The target is an NAD-binding protein from Gammaproteobacteria.

Target sequence: PETTALTGHTILVGYGRVGSLVGAGLKQQGQPFLVIEDADKLVARLHDEAIETIAGNAARSDILKAANVAGAARLILAIPNAFEAGQI

Starting minibinder: NKVELRIEVFKEGRSIEELLKDLVQLLRSLLKTIFGFSEEEIKKVLKELKKLVKNRTAESELEVGGVDFEFYFDPKNFYLRVRITFDEPED

Here is the predicted structure of the unmutated complex.
């Protein structure tokens, strides 16, 4: 996937119940962010909200590269499986 | 079901003070919006985080408002993490 132009941004992994609340908080603060999500329903919702989204599994290096993890300031994991989240 | 929200703040070239400020600002907002914490509850959480950074403690934990917090600090790699663990409401 194509690499985001964002730098100094927040990368939010997961846009379920908790992730969407985090996203709302980031919007309220005016923090630049993008979301990594692999669930088609949630990706569609992110597009409806005009939020930059990378569809895929955040454990994959090509997905993290597309999210510009090297240039990011923050990473927030909001996914139910905390053990797998630790592998990122 | 237990849910984890993990916040990692990092970036080479930033001072520890800048990392702490960034995390404090973000965490204050999230505690208010997601968990509805009172200002007193937020103060307790932020006080522990600030203490961990000031004392250069590698990790710390506390429970506030039914939510578990674990803080991890690695000044060598310019890295702060907050792990927030709570029960997901049944819906």
């Amino acid at each position: 996937p194509e690499t985001t132009a964002l730098t100094g941004h927040t990368i939010l992994v997961g846009y379920g119940r908790v992730g969407s609340l985090v996203g709302a908080g980031l919007k309220q603060q005016g923090q630049p962010f993008l979301v990594i999500e692999d669930a088609d329903k949630l990706v569609a919702r992110l597009h409806d909200e005009a939020i930059e989204t990378i569809a895929g599994n955040a454990a994959r290096s090509d997905i993290l590269k597309a999210a510009n993890v090297a240039g990011a300031a923050r990473l927030i994991l909001a996914i139910p499986n905390a053990f797998e989240a630790g592998q990122i | 079901n237990k849910v984890e929200l993990r916040i990692e703040v990092f970036k080479e070239g930033r001072s520890i003070e800048e990392l702490l400020k960034d995390l404090v600002q973000l965490l204050r907002s999230l505690l208010k919006t997601i968990f509805g914490f009172s200002e007193e509850e937020i103060k307790k959480v932020l006080k522990e985080l600030k203490k961990l950074v000031k004392n250069r403690t590698a990790e710390s934990e506390l429970e506030v408002g039914g939510v578990d917090f674990e803080f991890y600090f690695d000044p060598k790699n310019f890295y702060l993490r907050v792990r927030i663990t709570f029960d997901e409401p049944e819906d």

Every structure and change in binding described here is a computational prediction, not a measurement.

Q: Real talk: is changing the binder's R to M at position 6, K to R at 50 and D to S at 91 bad news for binding?

A: No, the prediction is neutral, and the starting design remains the current lead. In the first strand, M6 keeps the backbone hydrogen bond and packing with target L77 but loses a hydrogen bond to target A85. S91 gives up a salt bridge to target R17, while position 50 has no steady contact either way.

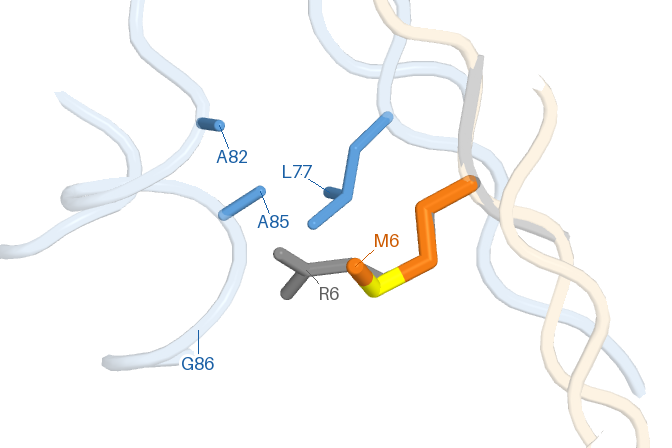
R to M at position 6, with the old side chain gray, the new one orange and target L77, A82, A85 and G86 blue. These views use one predicted model apiece and draw its polar contacts as dashes; only those that persist from model to model count as bonds in the text.

Q: Is the variant with E to R at position 8 and D to H at 22 an upgrade or a downgrade?

A: A predicted downgrade. Binder R8 keeps its backbone bond to target L75 but stops packing against it. In the first helix, H22 loses aspartate's salt bridge to target R74. That missing charge pair may matter, though this step cannot separate the replacements.

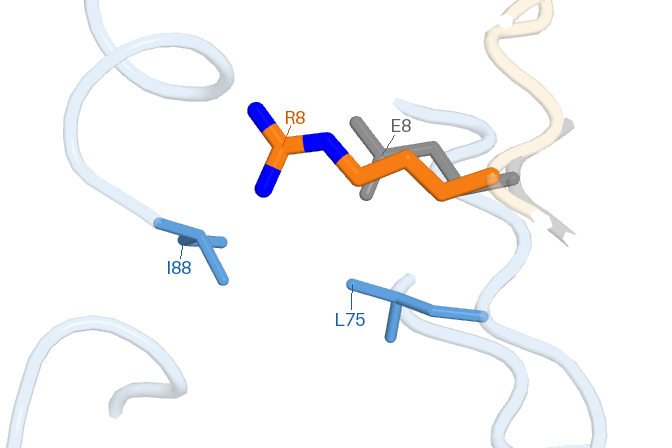
E to R at position 8, with target L75 and I88.

Q: Does R to L at position 6, alone, make the binder hold on more tightly than the current lead?

A: No, about as tightly in the model, so R6 stays. Leucine preserves the backbone bond to target L77 and rests against target L77 and A85. Arginine's hydrogen bond to the latter seems dispensable.

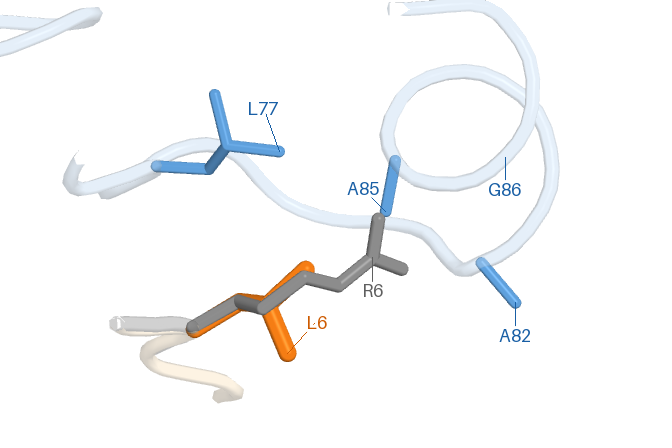
R to L at position 6, with target L77 and A85.

Q: Are L to E at position 5, L to F at 26 and I to L at 34 bad news?

A: Yes, predicted binding suffers badly, and the binder can no longer be placed reliably. Its L5 normally nestles against target V18, V22 and A78, a nonpolar patch likely to resist a charge. The helix replacements may also contribute.

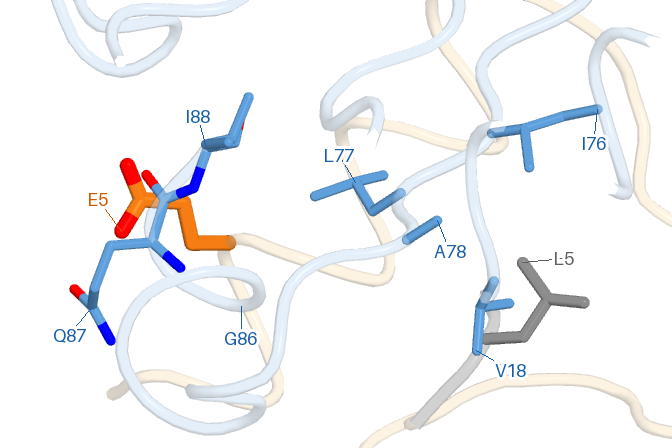
L to E at position 5, laid onto the earlier pose beside target V18, I76 and A78.

Q: Upgrade or downgrade: F to K at position 10 with S to I at 29?

A: An upgrade in predicted binding, and both carry forward. Binder K10 keeps the backbone bond to target A73 but loses phenylalanine's packing against target V69, R74 and L75. I29 trades serine's hydrogen bond with target Q29 for contact with target G25, where the lack of a side chain may leave room for it. The contacts alone do not explain the gain.

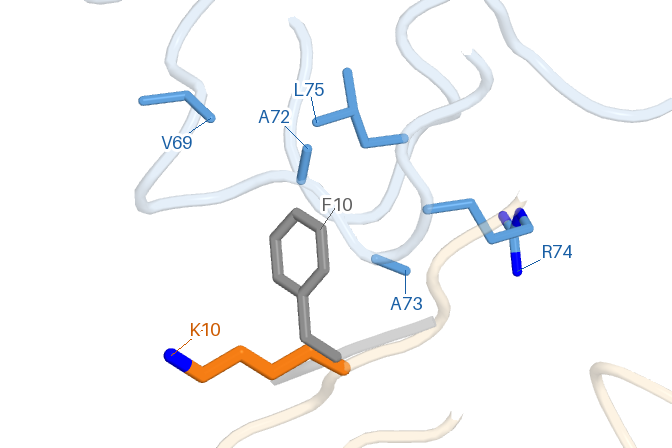
F to K at position 10, with target V69, A73, R74 and L75.

Q: With E to P at position 8, L to V at 26 and I to L at 29, is binding tighter than the current lead's?

A: No, it is predicted to be far weaker. Proline lacks a backbone NH, a plausible reason why position 8 loses its bond to target L75. The binder shifts, and its R6 also loses the backbone bond to target L77. Contacts from V26 and L29 to target R74 and Q29 do not compensate.

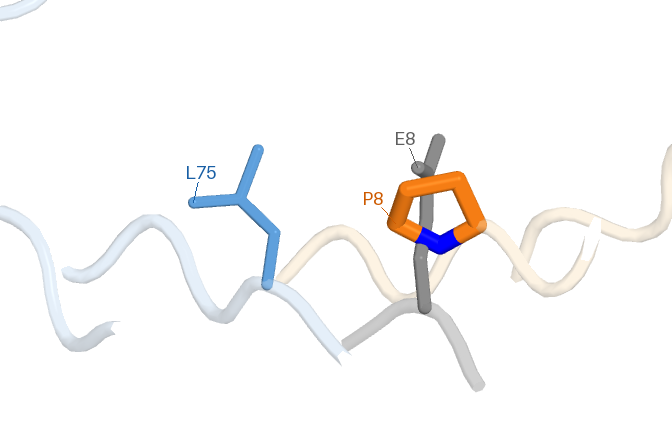
E to P at position 8, with target L75.

Q: Is L to A at position 5, together with L to E at 30, bad news?

A: Yes, modelled binding falls sharply, and no dependable bound arrangement emerges. Both binder leucines touch target V22 in the current lead, so shrinking one and charging the other probably undermines a shared hydrophobic contact.

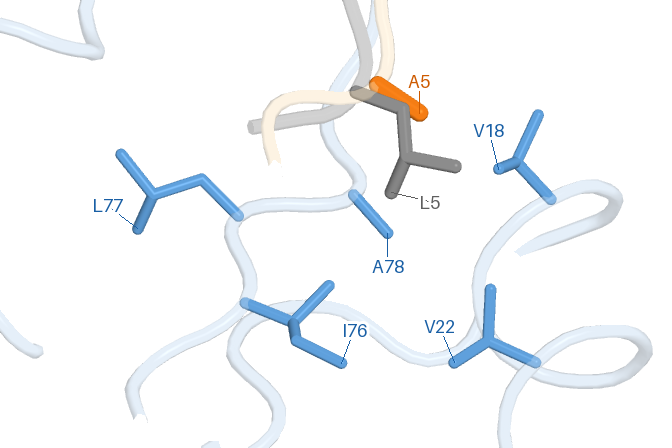
L to A at position 5, with target V18, V22 and A78.

Q: Do I to V at position 29 and R to Q at 83 make an upgrade or a downgrade?

A: Neither; the model sees a sideways move, and the current lead stands. The smaller V29 still meets target G25 and also touches target Q29. Binder position 83 makes no lasting target contact before or after.

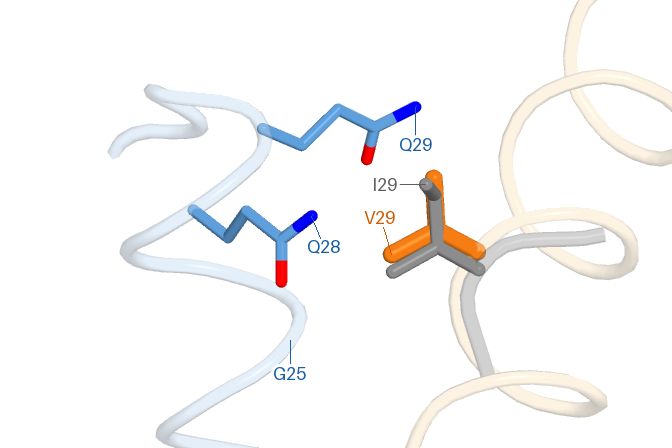
I to V at position 29, with target G25, Q28 and Q29.

Q: Does the variant with K to S at position 11 and K to R at 32 bind more tightly?

A: No, expected binding is about the same, and neither replacement is kept. The binder's loop loses K11's contact with target A73 at little apparent cost, while neither residue at 32 steadily engages the target.

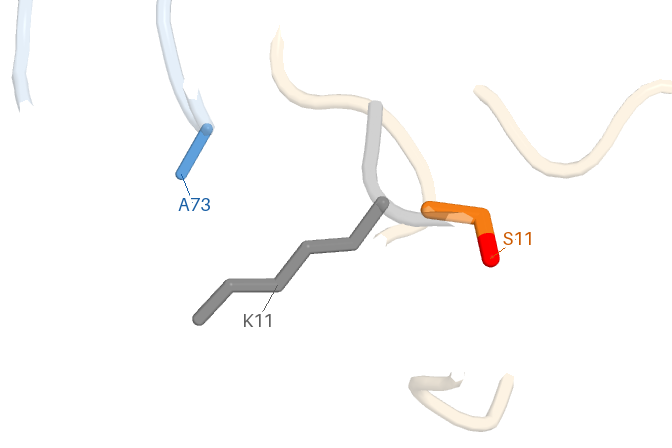
K to S at position 11, with target A73.

Q: Frankly, are L to E at position 30, I to W at 34 and E to W at 88 bad news?

A: Yes, predicted binding suffers. Binder W34 lies against target L21 and V22, and W88 against target R17, V18 and L21, but the salt bridge to R17 disappears. E30 hydrogen-bonds to target Q29 and abandons leucine's contact with target V22. The losses seem to outweigh the added packing.

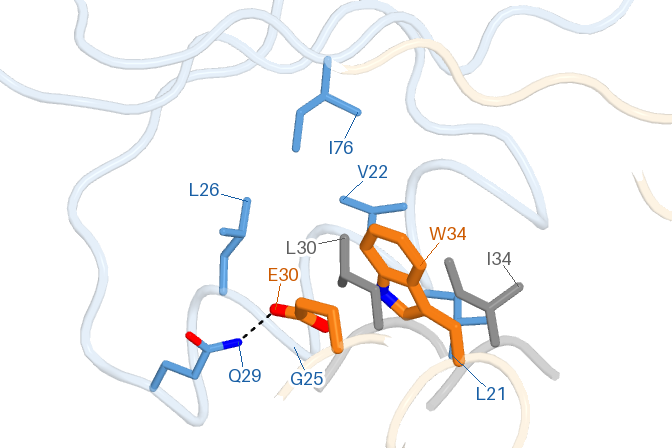
L to E at position 30 and I to W at 34, with target L21, V22, G25 and Q29.

Q: Is E to D at position 88 an upgrade or a downgrade?

A: A computed upgrade, and D88 joins the current lead. Either acid on this fourth strand forms a salt bridge with target R17, but now binder E90 also leans against that arginine. The shorter side chain may position the charge pair better.

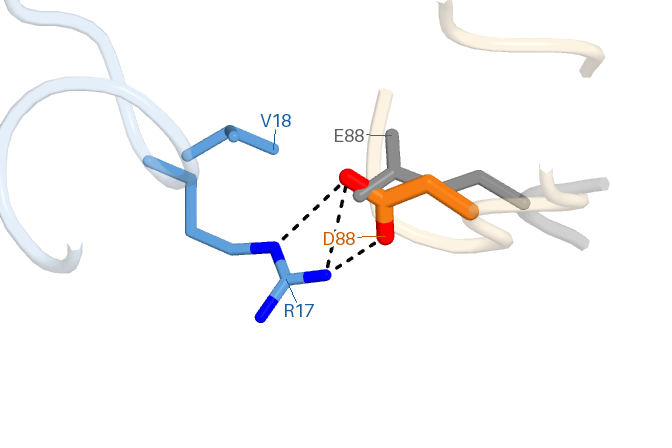
E to D at position 88, with target R17 and V18.

Q: Do R to Y at position 6, K to I at 10 and T to Y at 33 tighten binding?

A: No, they are predicted to loosen it. Binder Y6 keeps its hold on target L77 but loses A85, and binder V9 loses target R74. Yet I10 adds packing along target A72 to R74, and Y33 covers target A24, G25 and Q28, so this step has no clear culprit.

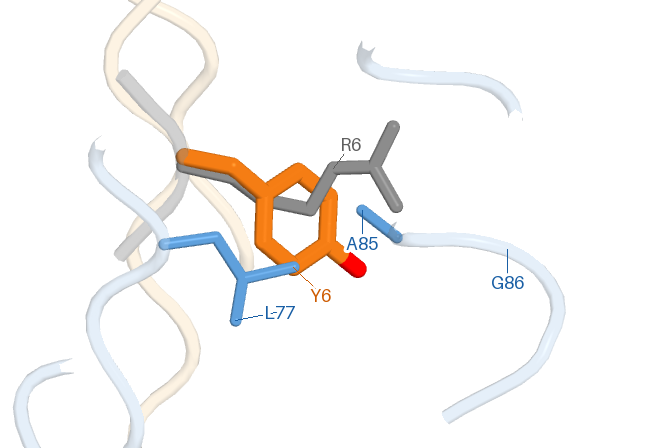
R to Y at position 6, with target L77, A85 and G86.

Q: Is it bad news to combine E to L at position 8, K to R at 10 and L to I at 26?

A: Yes, computed binding drops. Binder L8 retains the backbone bond to target L75 and I26 settles against target R74, but R10 loses the backbone bond to target A73. Fraying at this end of the strand pairing may be responsible.

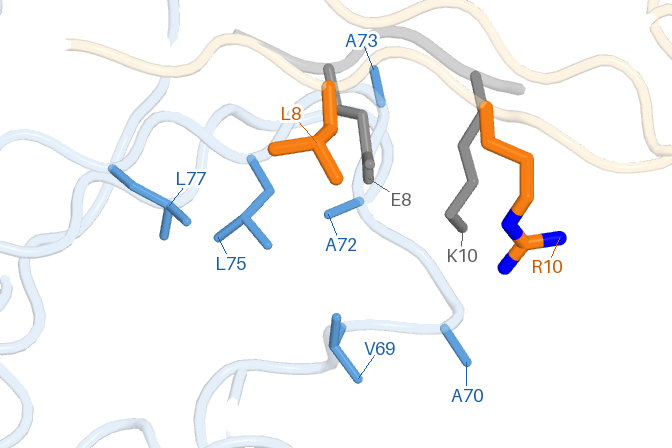
E to L at position 8 and K to R at 10, with target A72, A73 and L75.

Q: Are L to I at position 5, E to T at 8 and E to M at 12 an upgrade or a downgrade?

A: A predicted upgrade, and all three carry forward. Binder I5 touches target V18, where leucine touches V22 and A78, and T8 keeps the backbone bond to target L75. M12 lies along target G71, A72 and A73, whereas glutamate has no steady partner. Binder E4 gains a backbone bond to target I79, and K10 bonds to the backbone of target V69 and A70. Beta-branched isoleucine and threonine may steady the strand, but no single replacement can take the credit.

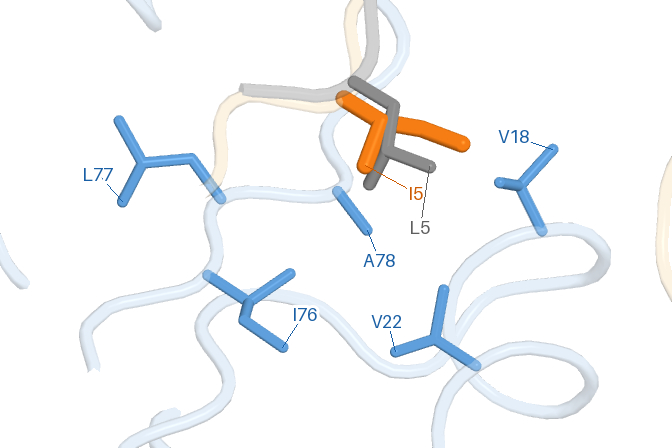
L to I at position 5, with target V18, V22 and A78.

Q: Does the variant with K to I at position 2, R to L at 6 and E to L at 90 bind more tightly than the current lead?

A: No, about as tightly by prediction, so it is set aside. Binder position 2 only grazes the target, L6 still contacts target L77 and A85, and L90 still meets target R17. Binder E4's bond to target I79 is among the contacts lost, without evident net cost.

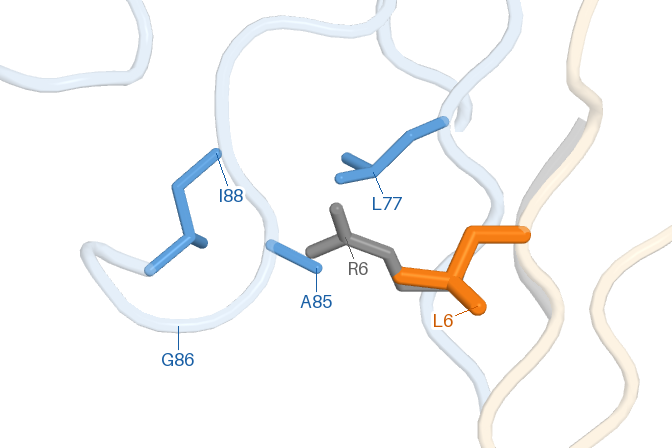
R to L at position 6, with target L77, A85, G86 and I88.

Q: Real talk: are E to T at position 4 and I to V at 34 bad news?

A: Yes, predicted binding suffers greatly, leaving no trustworthy placement. In the current lead, E4 bonds to target I79 through its backbone, which threonine could also do, and I34 only brushes target L21 and V22. These contacts do not explain so large a loss.

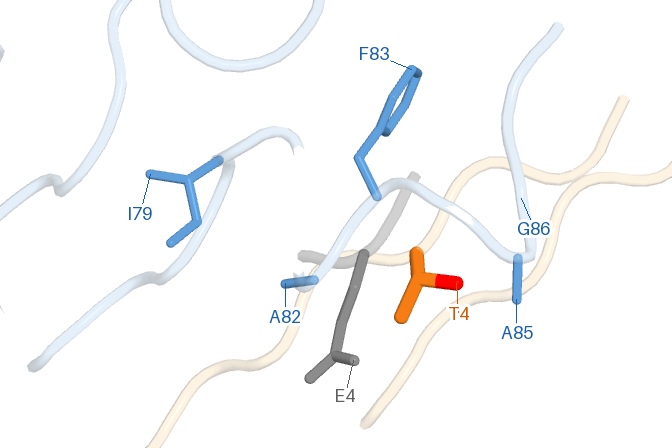
E to T at position 4, with target I79, A82 and F83.

The best design combines L to I at position 5, E to T at 8, F to K at 10, E to M at 12, S to I at 29 and E to D at 88. It is predicted to bind far better than the start, with a confidently modelled interface.

Final sequence: NKVEIRITVKKMGRSIEELLKDLVQLLRILLKTIFGFSEEEIKKVLKELKKLVKNRTAESELEVGGVDFEFYFDPKNFYLRVRITFDDPED

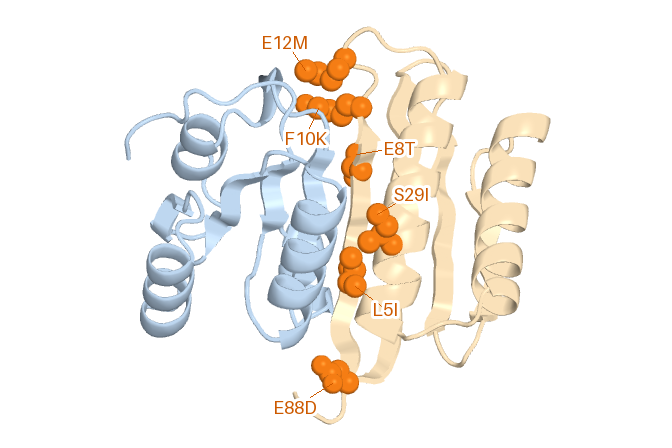
The final complex, with the target pale blue, the binder pale orange and side chains that differ from the start as orange spheres.

The predictions favor a binder strand whose positions 4, 6, 8 and 10 pair, backbone to backbone, with target I79, L77, L75 and A73. Binder position 6 accepts arginine or leucine, while the best combination has threonine at 8, lysine at 10 and methionine at 12 beside the target's loop. Nonpolar side chains at binder positions 5, 30 and 86 cover target V18 and V22, and isoleucine or valine at 29 suits target G25. Aspartates at binder positions 22 and 88 meet target R74 and R17, with D88 the only gain traced to a single replacement.

The warnings all come from combined replacements, so they are less certain. The predictions disfavor proline in the pairing strand, a charged or tiny residue at binder position 5, a charge at 30, and removal of the acids at 22 and 88. Every step that alters binder L26 or I34 also fares worse, so both are best left as they are.